# A nanobody against Meloidogyne major sperm protein, mutation by mutation

The surface this nanobody covered on Meloidogyne major sperm protein was mostly loop, with short stretches of helix and strand. It mixed aromatic and aliphatic side chains with serines, threonines and acidic groups.

Target sequence: MAATPVTVNPPSIEVPAAAGNCSLELTNSAAEVACFFKPSKSSPLLNPLLQVRYCFKVKSTDNAHYRVKPVFGFVEAGGAGQLEVTRLAGPPSNDDRLEILFLPVDADTPDPKAPFSAGTSPAFVLDVPLIAQ

Starting nanobody: AVQLQASGGGFVQPGGSLRLSCAASGFTSSDYTMGWFRQAPGKEREFVSYIIGFFGSEYYEDSVKGRFTISRDNSKNTVYLQMNSLRAEDTATYYCAATRFFVPRSGDYDYWGQGTQVTVSS

Structure prediction before any mutation:
Amino acid sequence: MAATPVTVNPPSIEVPAAAGNCSLELTNSAAEVACFFKPSKSSPLLNPLLQVRYCFKVKSTDNAHYRVKPVFGFVEAGGAGQLEVTRLAGPPSNDDRLEILFLPVDADTPDPKAPFSAGTSPAFVLDVPLIAQ
Amino acid sequence: AVQLQASGGGFVQPGGSLRLSCAASGFTSSDYTMGWFRQAPGKEREFVSYIIGFFGSEYYEDSVKGRFTISRDNSKNTVYLQMNSLRAEDTATYYCAATRFFVPRSGDYDYWGQGTQVTVSS
Repeated sequence: MAATPVTVNPPSIEVPAAAGNCSLELTNSAAEVACFFKPSKSSPLLNPLLQVRYCFKVKSTDNAHYRVKPVFGFVEAGGAGQLEVTRLAGPPSNDDRLEILFLPVDADTPDPKAPFSAGTSPAFVLDVPLIAQ
Repeated sequence: AVQLQASGGGFVQPGGSLRLSCAASGFTSSDYTMGWFRQAPGKEREFVSYIIGFFGSEYYEDSVKGRFTISRDNSKNTVYLQMNSLRAEDTATYYCAATRFFVPRSGDYDYWGQGTQVTVSS
């Protein structure tokens, strides 16, 4: 968890099984990206001030009872993004999760969905437990 | 000087396997997106696969997905293409290339290796 450049808050989502909403914040700590890319004299990609932008895709293990908005988006370097998670009425459950897939993207990438539609494997994945009581 | 050296080509029967290597010198390959391309005689060069820098995200052209695997050994500054279940249509000269973009288009690759020949025939 400490090794990933994007963190999630809260680390798990608890909502009433009958219905509920929860906000989830994604924080991109890209100011620390220089620690991932070890600079070399031949690698201008590793400007220590370079901040990495990510696109994300949200998946749920239970699409019948959870809605997420947005499903695709960006988290700008040094920035934060918000997700709204809506629980639809159903039986209590504690074995579901969101899987949030991340890819690094260039600053001028216009569409957060396109890299995922191309089938590029994610750089990292954050799992967020979903608990409905 | 920046150099990419592709090797590992050869003759193989259909269904066989080969592993291509792309040794980088003059730069750290994990700082770049590294790609493989191929060109059959009389055809245009086509994209095969890439691996994104330090992150290791992989992308495959549809015709090779599930059969080819791109990988990296940073201690050797080398990128590999493991080619399994080879078919006659995979016969081509294979090239490795490097780019600074995370999600490159075909025209974004600035550094190219020499080709290595792969021939799949019975």

Every structure here was predicted, and every binding outcome was computed from those structures rather than measured. Each step mutated the parent, meaning the best nanobody so far. Residues are numbered sequentially along each chain, not by an antibody scheme.

## Step 1: Val103Ala

The complex with Val103Ala was predicted to be looser than the parent's. In CDR3, Val103 had hydrogen-bonded through its backbone to target Asp106. The variant could not be placed reliably, and since alanine offers the same backbone, valine's branched side chain may have supported the loop.

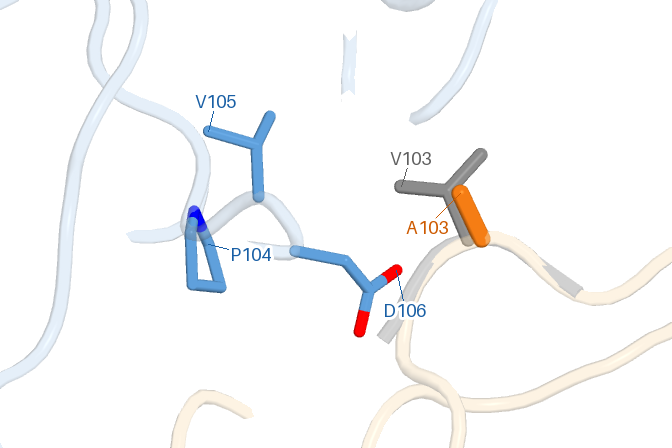
Val103Ala overlaid on the parent's pose, with the old side chain gray, the new one orange, and target Pro104, Val105 and Asp106 blue. These views use one predicted model apiece and draw its polar contacts as dashes; only those that persist from model to model count as bonds in the text.

## Step 2: Phe55Val + Glu58Ser

Computationally, the binder carrying Phe55Val + Glu58Ser bound less well than the parent. In CDR2, Phe55 had rested against target Phe37, Tyr54, Pro104 and Ala123, while Glu58's backbone bonded to target Ser121. No dependable pose emerged. Valine may have underfilled the hydrophobic patch, though neither mutation was tested alone.

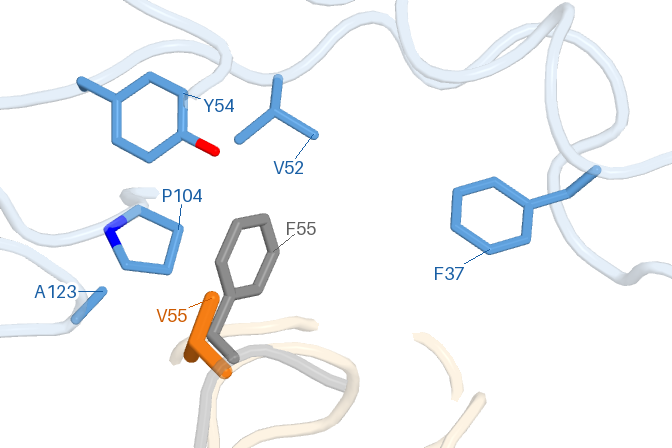
Phe55Val beside target Phe37, Tyr54, Pro104 and Ala123.

## Step 3: Phe102Lys

Phe102Lys, placed in the parent, shifted predicted binding unfavorably. The CDR3 phenylalanine had lain against target Val52, Pro104, Val105 and Asp106. The variant's placement was uncertain, but a charged amine probably suited this largely nonpolar spot poorly.

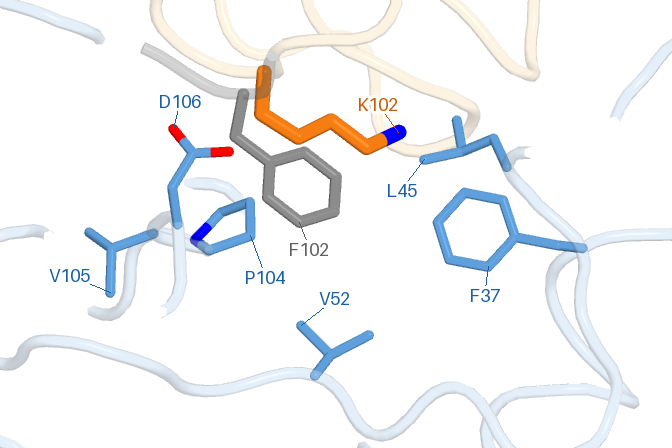
Phe102Lys overlaid on the parent's pose near target Val52, Pro104, Val105 and Asp106.

## Step 4: Ile52Tyr + Val103Gly

The binder received Ile52Tyr + Val103Gly, and modelled binding suffered. CDR2's Ile52 had only grazed target Pro104 and Thr120, and Val103 had made its backbone bond to target Asp106. With no trustworthy new pose, crowding by tyrosine and loop flexibility from glycine both remained possible causes.

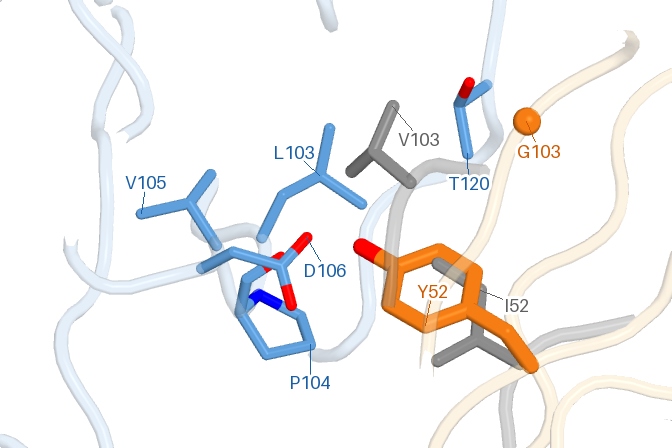
Ile52Tyr + Val103Gly overlaid on the parent's pose near target Pro104, Asp106 and Thr120.

## Step 5: Thr28Tyr + Phe102Met

With Thr28Tyr + Phe102Met, the complex was expected to be looser than the parent's. Thr28 in CDR1 had brushed target Ser40, Ser42 and Ser43, whereas Phe102 had been well packed. No clear pose formed. Flexible methionine may have been a poor substitute for a flat ring, but the mutations' effects could not be separated.

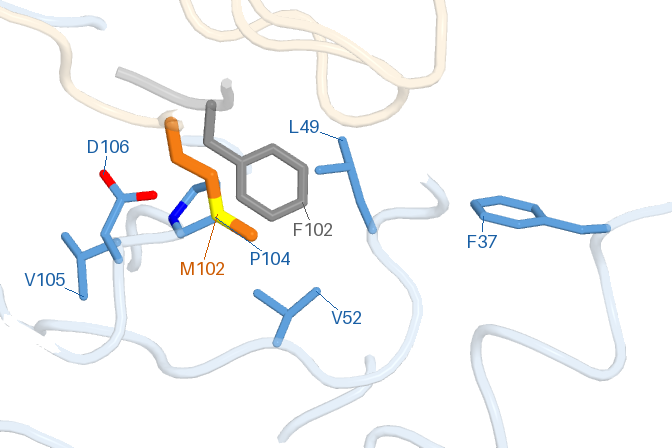
Phe102Met beside target Val52, Pro104, Val105 and Asp106.

## Step 6: Asp31Met + Phe101Tyr

In the calculations, Asp31Met + Phe101Tyr compared unfavorably with the parent. CDR1's Asp31 had hydrogen-bonded to target Ser43 and touched Leu46, while CDR3's Phe101 leaned on target Asp106. The new geometry was unresolved, although methionine presumably could not replace the aspartate's bond.

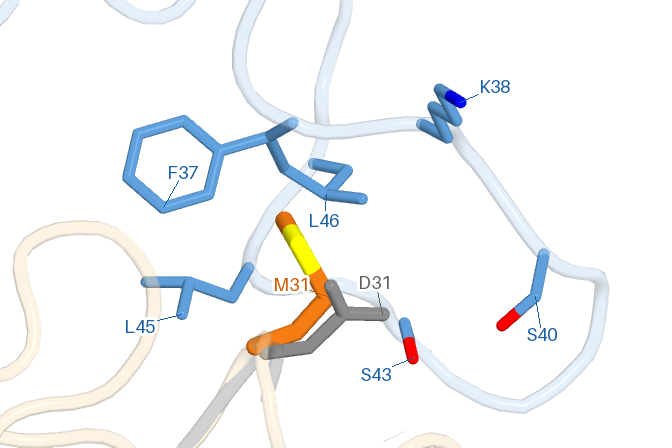
Asp31Met overlaid on the parent's pose near target Ser43, Leu45 and Leu46.

## Step 7: Tyr32Asp + Arg100Ile

Putting Tyr32Asp + Arg100Ile into the parent weakened predicted binding. Tyr32 in CDR1 had only skimmed target Ser43, as Arg100 in CDR3 had target Leu45. Such faint contacts did not explain the loss, and the variant gave no reliable pose.

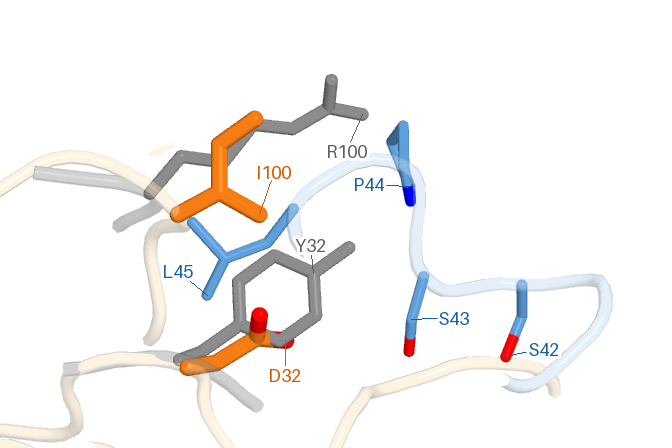
Tyr32Asp + Arg100Ile overlaid on the parent's pose near target Ser43 and Leu45.

## Step 8: Phe54Ile + Phe101Ser

The binder was changed by Phe54Ile + Phe101Ser, and a large predicted enhancement followed. CDR2's Phe54 had packed against target Phe36 and Phe37, while Ile54 found no steady partner. Ser101 replaced a ring's contact with target Asp106 by a hydrogen bond, plausibly a better match for a carboxylate.

As the pose moved, Phe55 gained target Val52 and Val103 gained target Val105, while Asp31 and Phe102 stopped packing against target Ser43 and Asp106, respectively. Either mutation could have driven the gain, and both entered the new parent.

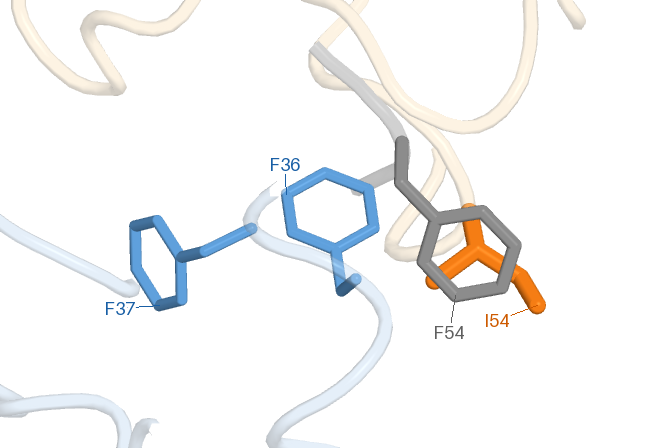
Phe54Ile beside target Phe36 and Phe37.

## Step 9: Tyr50Asn + Tyr111Val

The complex with Tyr50Asn + Tyr111Val was predicted to be far looser than the parent's. CDR2's Tyr50 had lightly touched target Thr120, and CDR3's Tyr111 had no lasting target contact. The variant lacked a credible pose. Contacts explained little here, so perhaps the rings supported the nanobody's own structure.

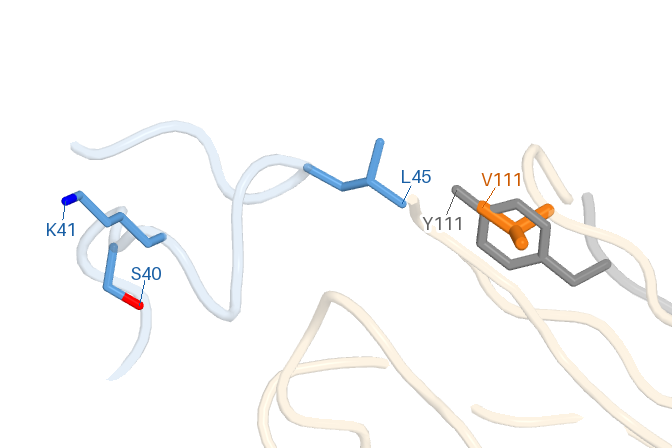
Tyr111Val with target Ser40, Lys41 and Leu45.

## Step 10: Ser57Gln + Arg100Trp

Computationally, the binder carrying Ser57Gln + Arg100Trp bound far worse than the parent. CDR2's Ser57 had hydrogen-bonded to the target backbone at Ser121 and Ala123, while Arg100 had no consistent contact. Placement became uncertain. Glutamine may have been too long for those bonds, or tryptophan too bulky for CDR3.

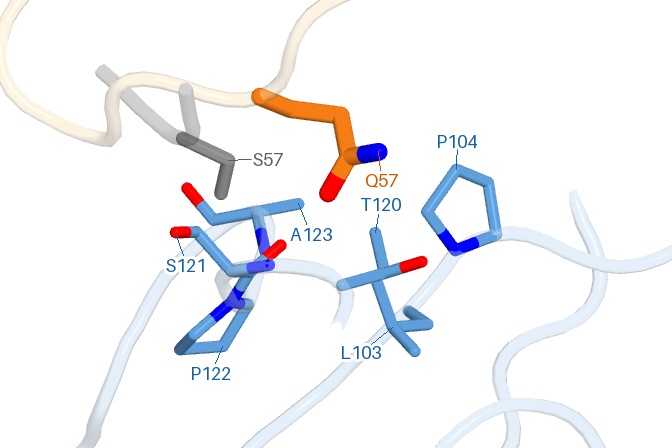
Ser57Gln beside target Ser121, Pro122 and Ala123.

## Step 11: Tyr50Phe

Tyr50Phe, introduced into the parent, shifted modelled binding unfavorably. The glancing contact with target Thr120 disappeared and the pose moved. Phe55 lost target Val52, and Glu58 lost its backbone bonding to target Ser121. Only a hydroxyl had been removed, suggesting that it helped keep CDR2 aligned.

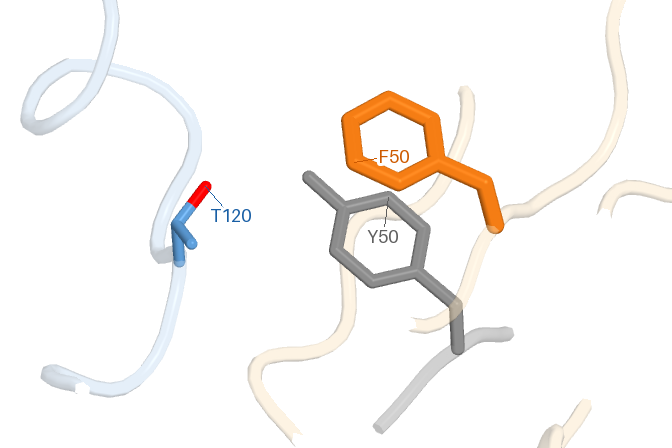
Tyr50Phe beside target Thr120.

## Step 12: Phe55Glu + Phe102Leu

The binder took on Phe55Glu + Phe102Leu, and predicted binding fell sharply. Both rings had pressed on target Val52 and Pro104, with Phe55 also reaching target Tyr54 and Ala123. No convincing pose remained. Adding a charge while shrinking a neighboring side chain probably suited this hydrophobic patch badly.

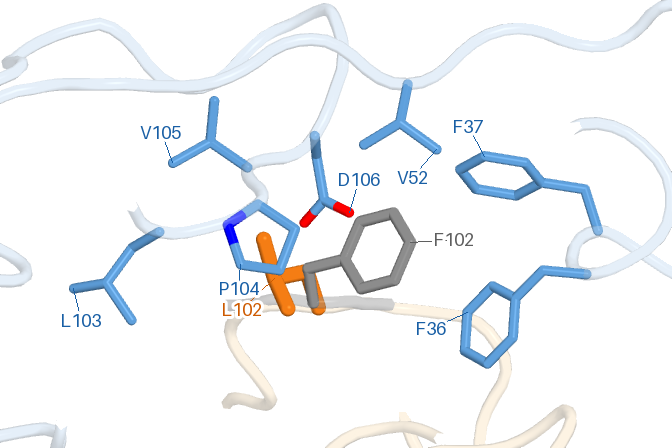
Phe102Leu overlaid on the parent's pose near target Val52, Pro104 and Val105.

## Step 13: Phe102Leu

With Phe102Leu alone, the complex was expected to be looser than the parent's. Leucine kept the packing against target Pro104 and Val105 and the backbone bond to Asp106, but no longer reached Val52. Hydrophobicity alone was apparently insufficient. The steeper drop in step 12 suggested that Phe55Glu had added its own penalty.

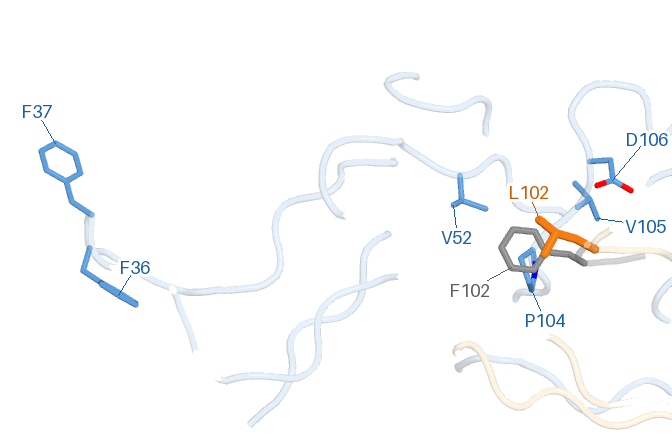
Phe102Leu beside target Val52, Pro104, Val105 and Asp106.

## Step 14: Ser101Arg

In the calculations, the Ser101Arg binder bound comparably to the parent. Serine's hydrogen bond to target Asp106 gave way to packing and salt bridges, the latter extending to Asp108. The pose shifted, and Phe102 again lay against target Asp106. The cost of desolvating and ordering arginine may have cancelled these gains, and Ser101 stayed.

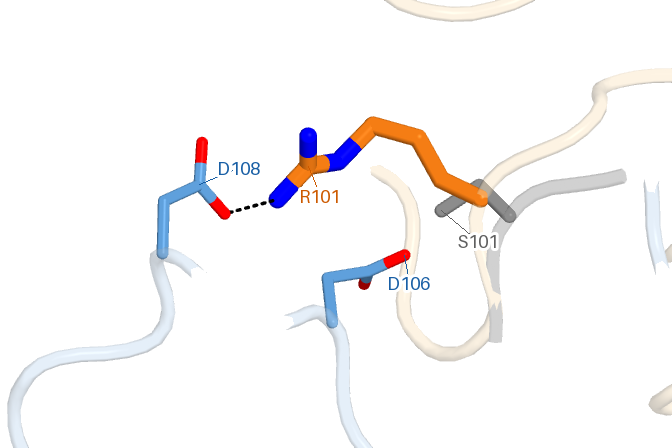
Ser101Arg beside target Asp106 and Asp108.

## Step 15: Thr28Tyr + Gly53Ile

Thr28Tyr + Gly53Ile, placed in the parent, shifted predicted binding favorably. Neither position, in CDR1 and CDR2 respectively, held a steady target contact before or after. However, the pose moved, bringing Ile54 onto target Phe37 while Val103 lost its backbone bond to target Asp106. The benefit seemed indirect, and the pair was carried forward together.

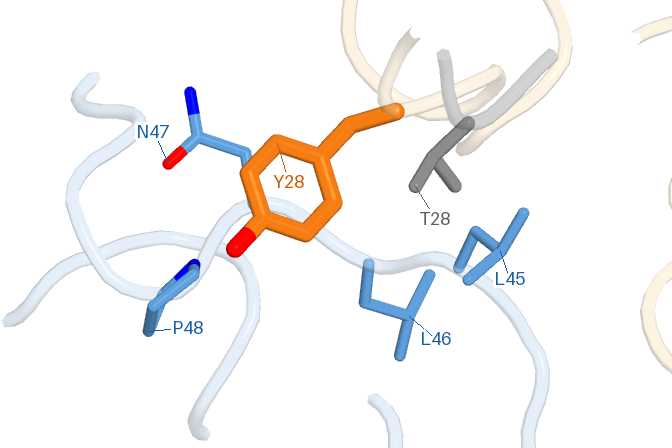
Thr28Tyr near target Leu45, Leu46, Asn47 and Pro48, with the old binder overlaid on the new pose.

## Step 16: Ser57Phe + Tyr59His

The binder was changed by Ser57Phe + Tyr59His, and a large predicted impairment followed. Ser57 had bonded to the backbone of target Ser121 and Ala123, and nearby Tyr59 had covered target Ala118 and Thr120. The variant had no settled pose. Phenylalanine cannot make serine's bonds and, like glutamine earlier, may have been too large, though histidine could also have contributed.

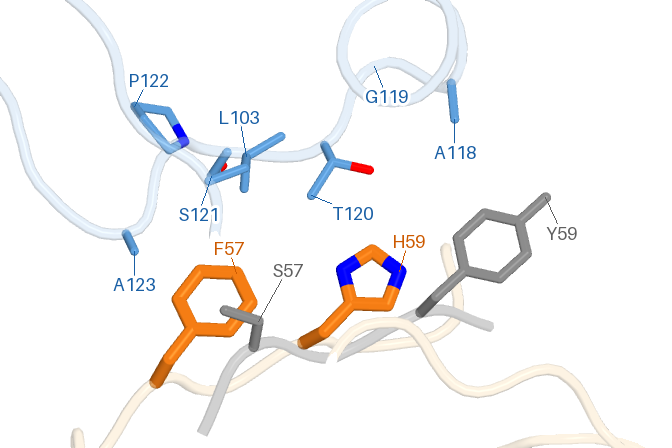
Ser57Phe + Tyr59His beside target Ala118, Thr120, Ser121 and Ala123.

## Step 17: Tyr28Thr + Ser101Tyr

The complex with Tyr28Thr + Ser101Tyr was predicted to be much looser than the parent's. Position 28 had no stable contact either way, while Tyr101 traded the hydrogen bond to target Asp106 for packing. In the shifted pose, Ile54 left target Phe37, and Val103 left target Val105 but regained its bond to Asp106. Binder Asn74 and Asn77 met target Phe36 and Phe37, apparently without compensating.

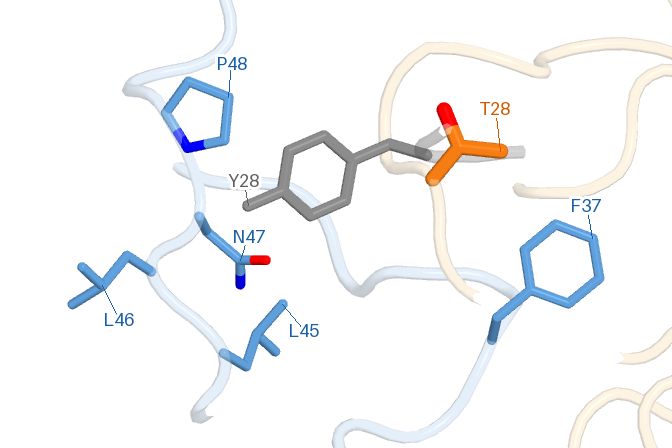
Tyr28Thr with target Phe37, Leu45, Leu46, Asn47 and Pro48.

## Step 18: Tyr59Gln

Computationally, the binder carrying Tyr59Gln bound better than the parent. Where tyrosine had rested on target Ala118 and Thr120, glutamine hydrogen-bonded to the Ala118 backbone and to Thr120. Its amide probably matched these polar groups better than a ring did, and the mutation was kept.

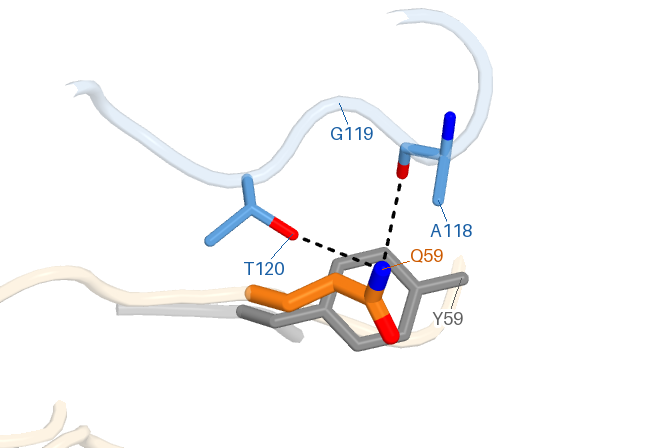
Tyr59Gln beside target Ala118, Gly119 and Thr120.

## What this target wants from a binder

The best design carried Thr28Tyr + Gly53Ile + Phe54Ile + Tyr59Gln + Phe101Ser. Its interface was confidently modelled, and its predicted binding was far better than the start's.

Final sequence: AVQLQASGGGFVQPGGSLRLSCAASGFYSSDYTMGWFRQAPGKEREFVSYIIIIFGSEQYEDSVKGRFTISRDNSKNTVYLQMNSLRAEDTATYYCAATRSFVPRSGDYDYWGQGTQVTVSS

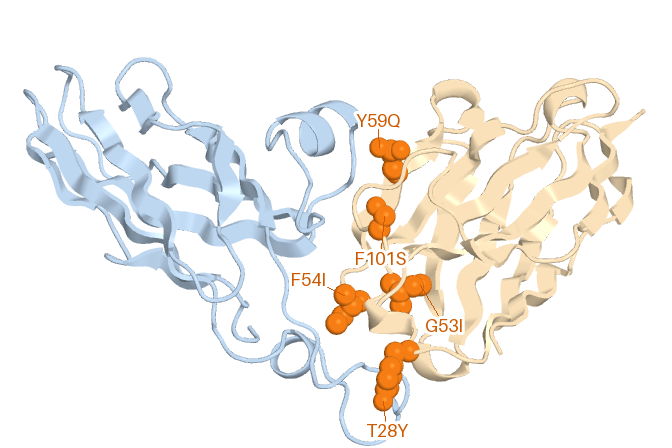
The final complex, with the target pale blue, the binder pale orange, and side chains that differ from the start as orange spheres.

The predictions favored a hydrophobic center, with binder Phe55 and Phe102 sharing target Val52 and Pro104. In the final model, Ile54 packed against target Val33, Phe37, Leu46 and Leu50, and Val103 against target Val105 and Pro115. Tyr28 now lay along the target loop from Leu45 to Pro48, although its individual contribution was never isolated.

Around that center, they favored hydrogen-bonding partners. Binder Tyr50, the small Ser57, Gln59 and the Glu58 backbone engaged the target between Ala118 and Ala123. Opposite target Asp106, position 101 was best served by a polar residue, with serine and arginine faring about equally.

The predictions argued against shrinking Val103, removing Tyr50's hydroxyl, or replacing Phe102 with leucine or lysine. On the less certain evidence of paired mutations, they also disfavored a small or charged residue at binder position 55, bulk at 57, and an aromatic ring at 101.